The surface covered by this nanobody is a short loop and the helices around it, a mixture of charged and hydrophobic side chains on an AbiEi antitoxin C-terminal domain-containing protein from Flaviflexus. Every structure and every change in binding described here is a computed prediction, not a measurement.

Target sequence: MTSLMPTYRVGDPFYGDPRSPDLCMVGTDLVVPADMCSTPALRASAVASGLSGDAVQVDETAVFVYTGVWAINPRVLRMIPTAPLPGKSTRWTSDRRLLKEHHIEKIGHGYVTTRERTAADLLHLPYERGVTALIPLVRDGLDLDLVQEILGDRFRGVSSRRASQMMEQIAHALASCPESP

Starting nanobody: EVQLVESGGGLVQPGGSLRLSCAASGFTISSYPLSWVRQAPGKGLEWIGRINSRGKTYYNPSLKSLVTISRDNSKNTLYLQMNSLRAEDTATYYCARGVGFGGSAQEQLALMHYWGQGTTVTVSS

Folding the sequences together gives this model.
């Protein structure tokens, strides 16, 4: 985390509008200058500044890192801690999840699940939440064959088949209404 | 800004070989699936093949023996090696970024979101 990244909390005493186009909201209450959110490396670093330790950014937070899009409100940061954390936070939520080393990528100063692992995890969230977050990731670019490989390796039986069918349905739906160049 | 710029096209004799390059900017090529696509004069787009983030390649079965896709991550550049070229390989060749999946070639083409301007290959004696 660089010492040159200015950060603010929503509700801290400052007189600027945190929703100004000159600012970028990172999570529920963290704001950075907009030019510090312009690339995946900058976004991952901004998110990391809102987390304790070397946590892995996942789910909707990983989608924000890769695409710049927050797909769902509220913007609570999603992470998997790499070490036990003391207590709780309102800035992030976590769960227990086994992450293999090749499912994690260092981007800027943050650790993030790879694009395809992020997709596989999103397919196992509640349908509306998972699909909402997945669409911007797919539009950014995604290797569905690699997603299917991860689904086959990590998940078994009905869950893996259901997620695989969902992914194909989403891809077919997007192909039916493509954005022209 | 995502940009893809193809180069290396030109006139080549039948039976010859050619390597096309696609220089990418605004993203790291090893993080995305990348495809080569071509369009012969007066014909539709034809998917050639893809390389995924792990370096695995997938090819159009009708072209599999004639082409090789590779990349150089240090130069952020994708390559298409073509051998034993024939007149029907005359086309504009594009690199594209989008979704990689094992559907039909037409479905694969529909999900290419970023395209280069193309480089023209003419195979003629």
């Amino acid at each position: 985390m660089t010492s040159l990244m200015p950060t603010y909390r929503v509700g801290d005493p400052f007189y600027g509008d945190p929703r100004s186009p000159d600012l970028c909201m990172v999570g529920t209450d963290l704001v950075v200058p907009a030019d510090m959110c312009s690339t995946p490396a900058l976004r991952a670093s901004a998110v990391a500044s809102g987390l304790s330790g070397d946590a892995v950014q996942v789910d909707e937070t990983a989608v924000f890192v890769y695409t710049g899009v927050w797909a769902i409100n509220p913007r609570v940061l999603r992470m998997i801690p790499t070490a036990p954390l003391p207590g709780k936070s309102t800035r992030w939520t976590s769960d227990r999840r086994l992450l293999k080393e090749h499912h994690i990528e260092k981007i800027g100063h943050g650790y993030v699940t790879t694009r395809e692992r992020t997709a596989a995890d999103l397919l196992h969230l509640p349908y509306e939440r998972g699909v909402t977050a997945l669409i911007p990731l797919v539009r950014d670019g995604l290797d569905l064959d690699l997603v299917q490989e991860i689904l086959g390796d990590r998940f078994r039986g009905v869950s893996s088949r259901r997620a695989s069918q969902m992914m194909e349905q989403i891809a077919h739906a997007l192909a039916s209404c493509p954005e022209s160049p | 800004e995502v940009q893809l710029v193809e180069s290396g096209g030109g006139l080549v004799q039948p039976g010859g070989s050619l390597r096309l390059s696609c220089a990418a900017s605004g993203f790291t090529i090893s993080s995305y699936p990348l495809s080569w696509v071509r369009q012969a004069p007066g014909k539709g787009l034809e998917w050639i093949g893809r390389i995924n983030s792990r370096g695995k390649t997938y090819y159009n079965p009708s072209l599999k023996s004639l082409v090789t896709i590779s990349r150089d991550n240090s130069k952020n550049t994708l390559y298409l090696q073509m051998n034993s070229l024939r007149a029907e390989d005359t086309a504009t060749y594009y690199c594209a970024r989008g979704v990689g999946f094992g559907g039909s070639a037409q479905e694969q083409l529909a999900l290419m979101h970023y395209w280069g301007q193309g480089t023209t290959v003419t195979v003629s004696s």

Residues are numbered sequentially along each chain, not by an antibody convention. At the start, the binder's CDR1 lies against target R115 and the stretch from D140 to D143, while CDR2 faces the acidic target residues D143, D145 and E149. CDR3 follows the loop and reaches the target helix bearing A171 to A175. Each candidate is made from the best design so far, the baseline, and compared with it.

The predicted effect of H113F, in CDR3, is better target engagement than the starting design offers. The histidine rests against target R139 and hydrogen-bonds to its backbone. Phenylalanine gives up that bond but keeps the packing, which suggests that a nonpolar ring is worth more here than the polar link. H113F is carried forward.

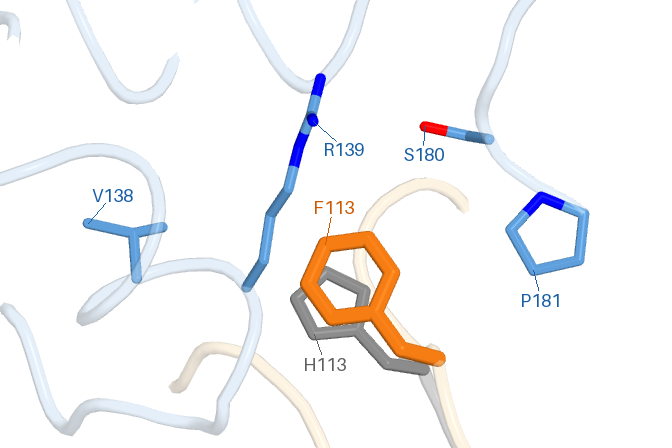
H113F beside target V138, R139, S180 and P181, with the old side chain gray, the new one orange and target residues blue. Each close-up shows one of several predicted models, with close polar atoms joined by dashes; some don't hold up in repeat predictions, and the text doesn't count them.

If V99A and G102S are made in CDR3, predicted binding is better. Alanine only grazes target V138 and L144, where valine sat snugly, and binder G98 loses a backbone hydrogen bond to target L142. However, where glycine 102 now merely brushes target D145, serine bonds to it through both backbone and side chain. That gain may outweigh the losses, though neither edit is tested alone. Both join the baseline.

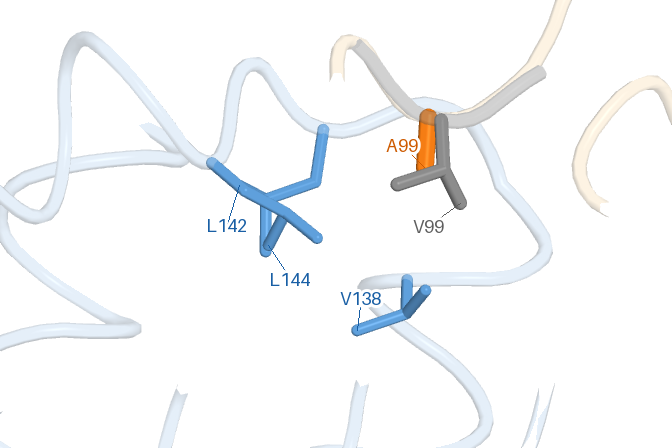
V99A with target V138, L142 and L144.

Carrying S31G in CDR1, the candidate is predicted to bind much like the baseline. The serine's backbone hydrogen bond to target R115 fades to a slight touch, so that bond seems to contribute little. The baseline keeps S31.

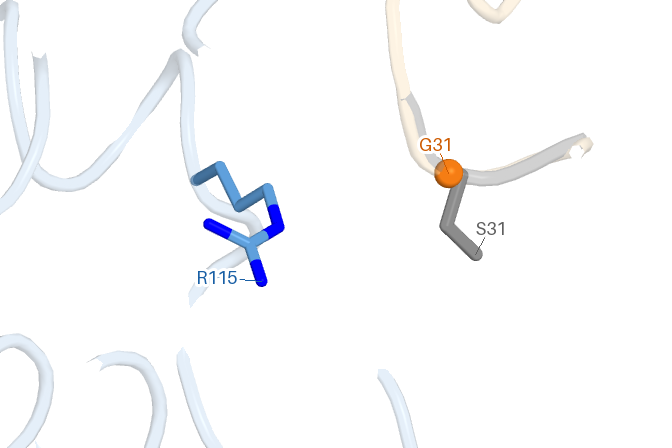
S31G next to target R115.

With S102Y and A110I in CDR3, modelled binding weakens. Tyrosine trades serine's bonds to target D145 for contact with target L144 and a hydrogen bond to Q148, while isoleucine still meets target A175. Hydrogen bonds shift in CDR2, and binder G100 loses its backbone bond to target L144. The large ring may unsettle CDR3, but its share cannot be separated from isoleucine's. Neither edit is kept.

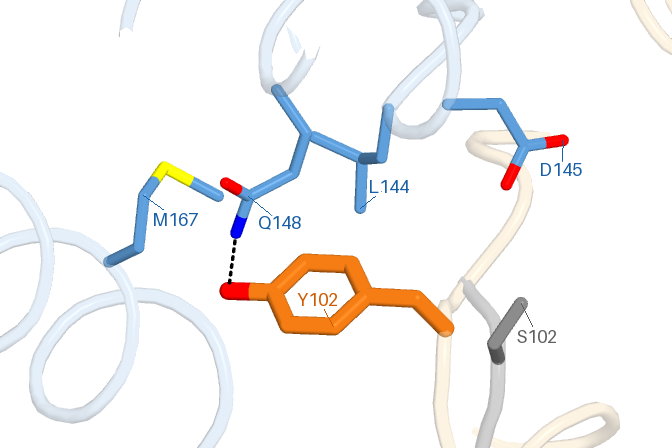
S102Y among target L144, D145, Q148 and M167.

With A110M, the binder is expected to bind about as tightly as before. Methionine leans on target A175 just as alanine does. There appears to be room for a longer side chain, but it finds no new partner, and alanine stays.

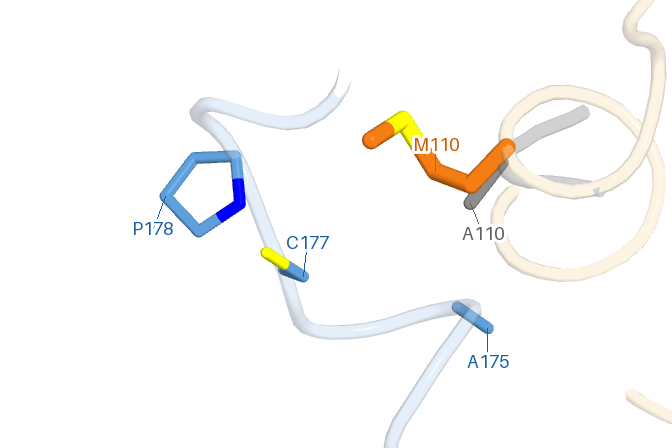
A110M near target A175, C177 and P178.

The computed effect of N52R in CDR2 and R97E in CDR3 is sharply reduced engagement. In the baseline, N52 hydrogen-bonds to target D143, and R97 holds target D140 through a salt bridge and a bond to its backbone. The candidate has no reliable placement on the target. Glutamate facing aspartate would plausibly repel, although the bulky arginine at 52 could also contribute. Both edits are dropped.

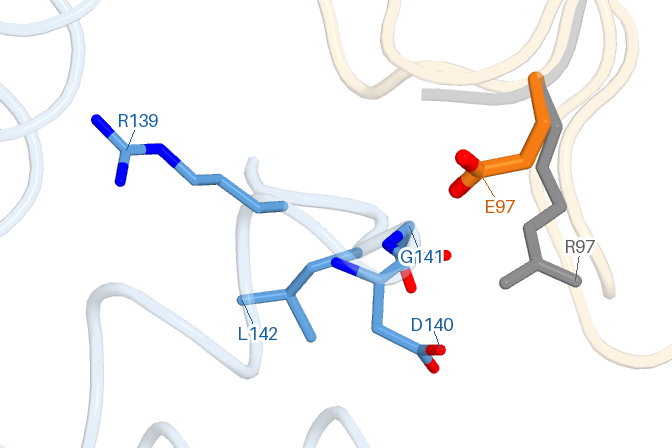
R97E, laid onto the baseline's pose, with target R139, D140, G141 and L142.

If E107Q and F113Y are made in CDR3, binding is predicted to be comparable. Glutamine turns a faint contact with target H172 into a hydrogen bond and also meets target A175, while tyrosine preserves the ring against target R139. A richer set of contacts need not mean a better design, and the baseline stands.

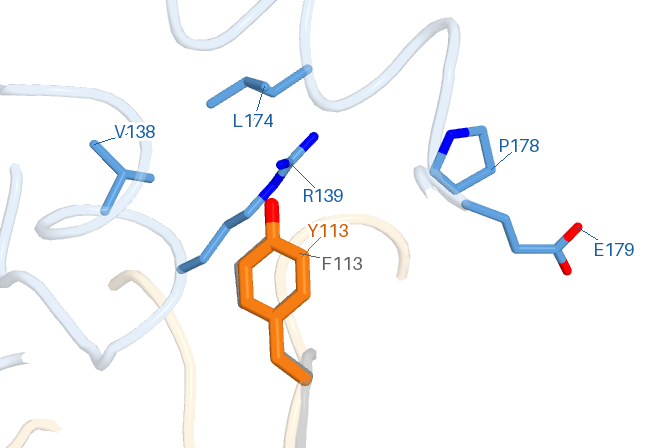
F113Y with target V138, R139, L174, P178 and E179.

Carrying G100A and F101P in CDR3, the candidate is expected to be a far weaker binder. Position 100 keeps its backbone bond to target L142 but loses the one to L144. Proline scarcely reaches target L144, whereas phenylalanine covers both it and A171, and binder S102 lets go of target D145. Both edits restrict the backbone, and proline lacks an amide hydrogen, so CDR3 probably can no longer follow the target loop. Neither is retained.

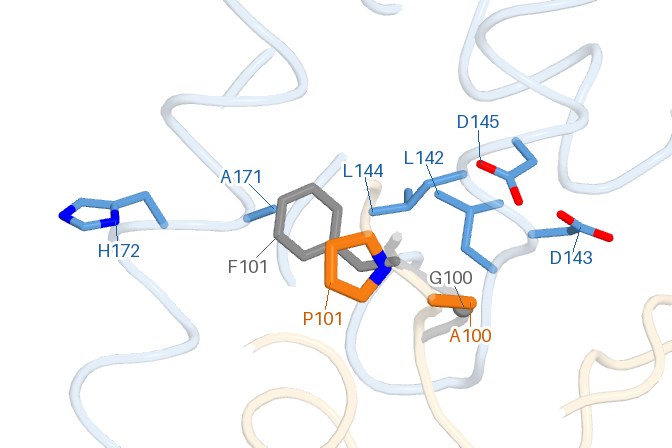
G100A and F101P with target L142 to D145, A171 and H172.

With A110V and F113D in CDR3, predicted binding weakens greatly. The original residues lie against target A175 and R139, respectively, but this candidate cannot be placed with confidence. Aspartate might look like a natural partner for arginine, yet it removes the broad face of the ring. Since position 110 tolerates methionine, F113D is the likelier cause, though branched valine is not cleared. The baseline is unchanged.

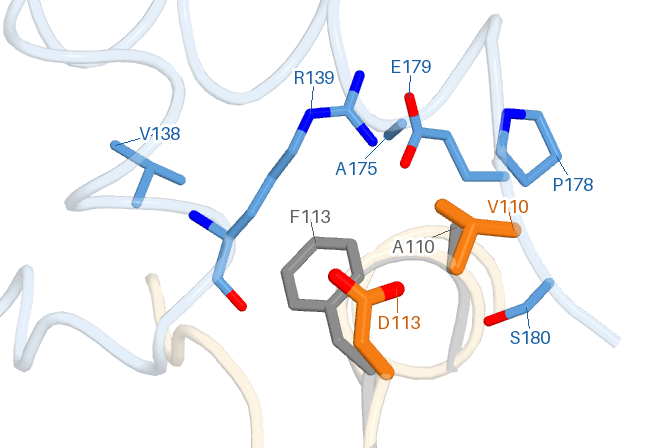
F113D and A110V with target V138, R139, A175 and P178 to S180.

With F101Y and L111K in CDR3, the binder is expected to bind much less tightly. Tyrosine keeps the contacts with target L144 and A171, while lysine leaves leucine's partners, target L174 and A175, for A171. Bringing a hydroxyl and a charge onto this hydrophobic patch may cost favorable interactions with water, and either edit could be responsible. Both are set aside.

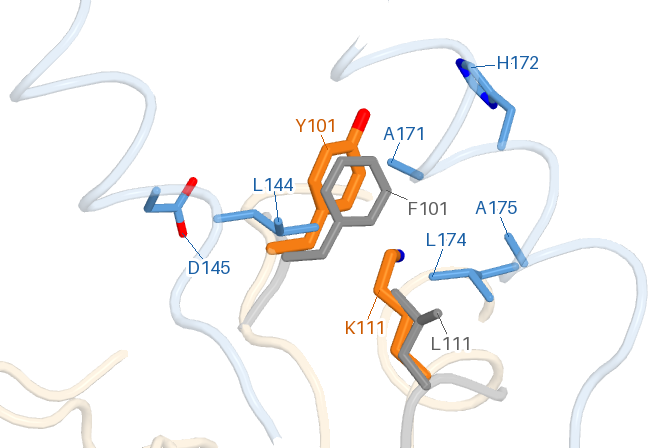
F101Y and L111K with target L144, A171, H172, L174 and A175.

The modelled effect of A99M and F101H, in CDR3, is a large drop in engagement. Methionine settles against target V138, L142, L144 and A171, far more fully than alanine, while histidine keeps target L144 but loses A171. Methionine may crowd the site, or the polar histidine may suit it poorly. The baseline keeps A99 and F101.

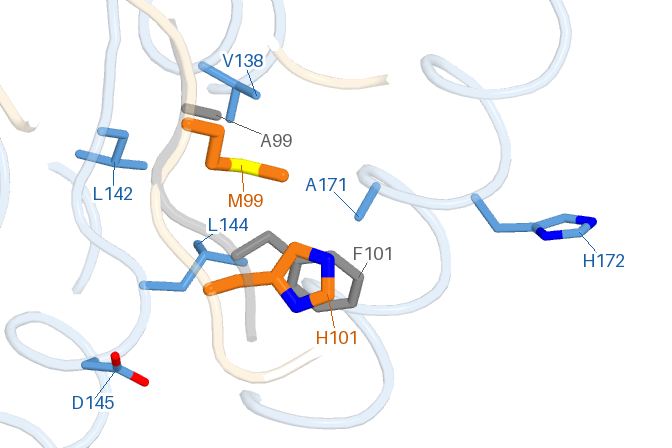
A99M and F101H with target V138, L142, L144, A171 and H172.

If Y32E is made in CDR1, binding is predicted to be far poorer. Tyrosine hydrogen-bonds to target R115 and D140 and lies against them and G141, whereas the glutamate candidate finds no dependable binding position. This lone edit shows that the position matters. Glutamate presumably cannot replace the ring, and it may be repelled by target D140. Y32 stays.

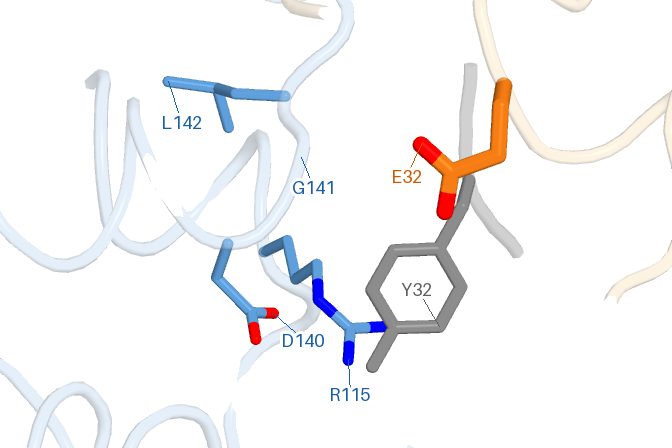
Y32E with target R115, D140, G141 and L142.

Carrying L34I in CDR1 and Q108I in CDR3, the candidate is predicted to be a stronger binder than the baseline. Neither position touches the target consistently, before or after. Elsewhere, binder P33 shifts from target L142 to G141, and binder S31 and N52 lose their hydrogen bonds to target R115 and D143. These contacts do not explain the gain, though a change in loop shape is possible. Both edits enter the baseline.

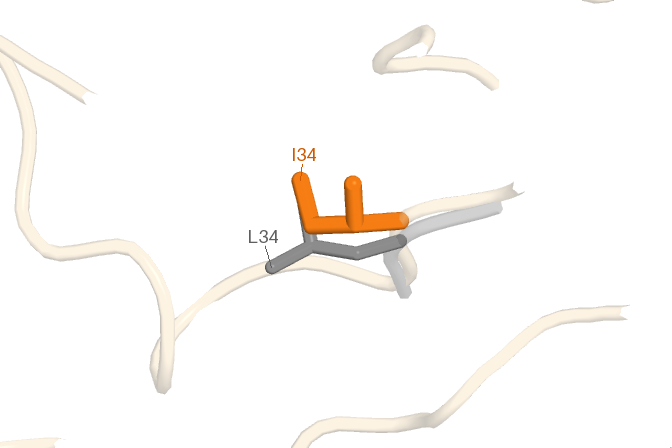
L34I in the binder, with no target residue close enough to be drawn.

With K56T in CDR2, computed binding holds steady. Neither lysine nor threonine makes lasting contact with the target, so this charge appears to matter little. The baseline retains K56.

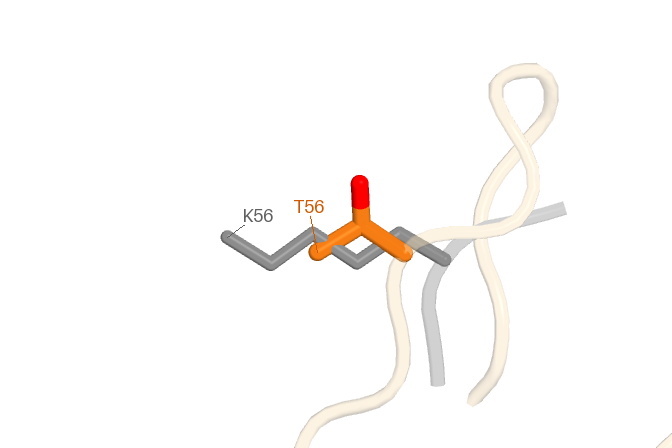
K56T in the binder, with no target residue near enough to show.

With Y32K in CDR1 and F113K in CDR3, the binder is expected to bind far less tightly. Lysine 32 loses tyrosine's hydrogen bonds and puts a positive charge close to target R115. Lysine 113 only skims target R139 and D140, where phenylalanine rests on target R139 and E179. Binder R97 also loses its salt bridge to target D140. New hydrogen bonds from CDR2 apparently cannot compensate, and both edits are discarded.

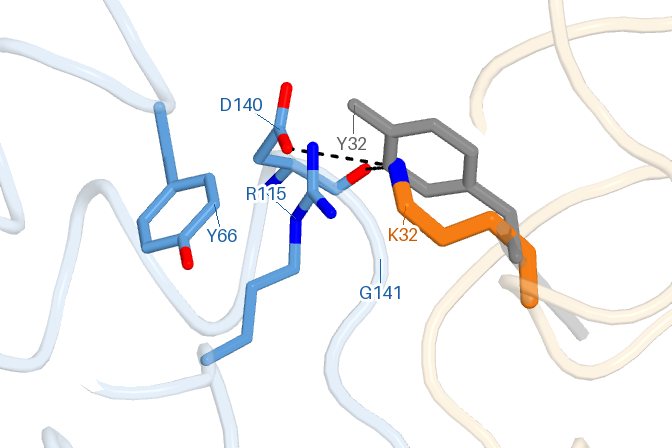
Y32K with target Y66, R115, D140 and G141.

The predicted effect of N52H in CDR2 and R97H in CDR3 is much reduced engagement. By now N52 only brushes target D143 and L146, while R97 still holds target D140. The candidate's placement is too uncertain to read contacts from. Histidine is shorter than arginine and mostly neutral, so a lost salt bridge is a reasonable guess, but position 52 changes too. Neither edit goes forward.

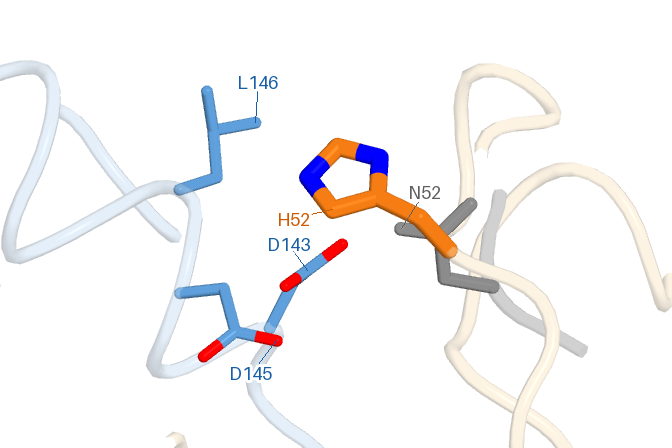
N52H with target D143, D145 and L146.

If Y32K in CDR1 and G100D in CDR3 are made, modelled binding is far poorer. No trustworthy bound arrangement emerges. Lysine again removes the ring beside target R115, and aspartate replaces a glycine whose backbone bonds to target L142, L144 and D145. A charged side chain may fit badly so close to this acidic stretch, though either edit might suffice. The baseline is kept.

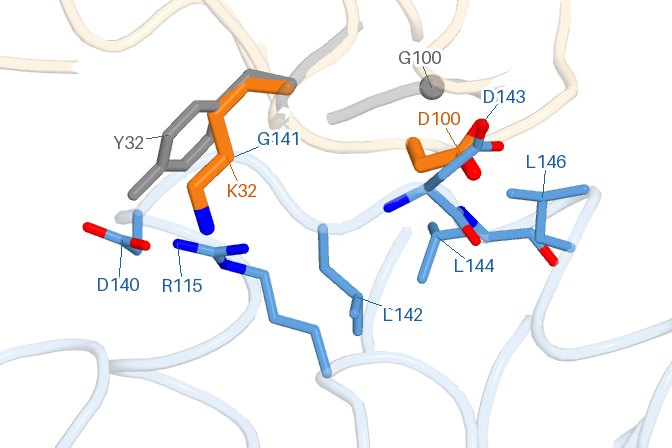
G100D and Y32K, laid onto the baseline's pose, with target R115, D140 to L144 and L146.

Carrying G98N and F113E in CDR3, the candidate is expected to be a much weaker binder. G98 lightly touches target G141 and L142, and F113 lies on target R139 and E179, but their replacements cannot be positioned reliably. Asparagine may lack room, while glutamate removes the ring and could repel target E179. Both edits are left behind.

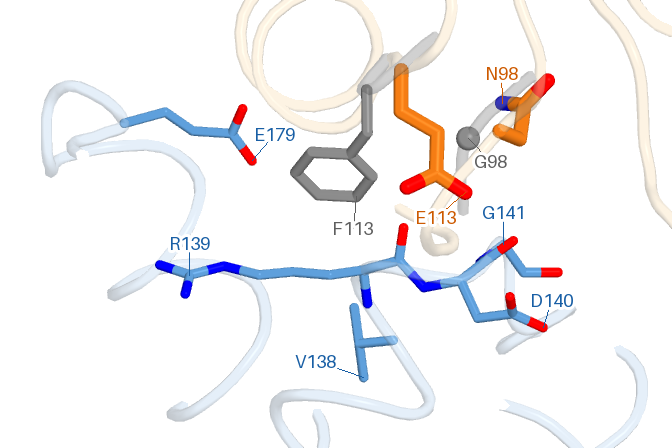
F113E and G98N, laid onto the baseline's pose, with target V138 to G141 and E179.

The best design overall carries L34I, V99A, G102S, Q108I and H113F. It is predicted to bind far better than the starting nanobody, and its interface is modelled with confidence.

Final nanobody: EVQLVESGGGLVQPGGSLRLSCAASGFTISSYPISWVRQAPGKGLEWIGRINSRGKTYYNPSLKSLVTISRDNSKNTLYLQMNSLRAEDTATYYCARGAGFSGSAQEILALMFYWGQGTTVTVSS

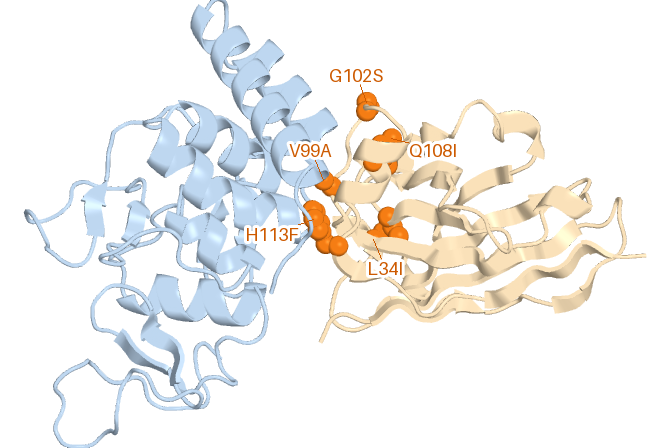
The whole final complex, with the target pale blue, the binder pale orange and the side chains that differ from the start as orange spheres.

The predictions favor a binder that surrounds target D140, with tyrosine at position 32 reaching across to target R115 and arginine at 97 supplying the salt bridge. Along the target loop they favor small residues at binder positions 98 to 100, with G100 pairing backbone to backbone, and a serine at 102 bonded to target D145. Binder F101 and L111 cover the hydrophobic patch of target L144, A171, L174 and A175, and phenylalanine, or perhaps tyrosine, at 113 lies against target R139. Binder R50 and R54 pair with target D145 and E149, although no edit tests them.

Binder positions 31, 56, 107 and 110 accept some change without predicted benefit, while the isoleucines at 34 and 108 are favored as a pair for reasons the contacts leave open. The predictions argue against charges in place of the rings at 32 and 113, loss of R97, added polarity on the hydrophobic patch, and bulk or stiffness around G100. Of these warnings, only the one for position 32 rests on an isolated edit; the others are inferred from edits made in pairs.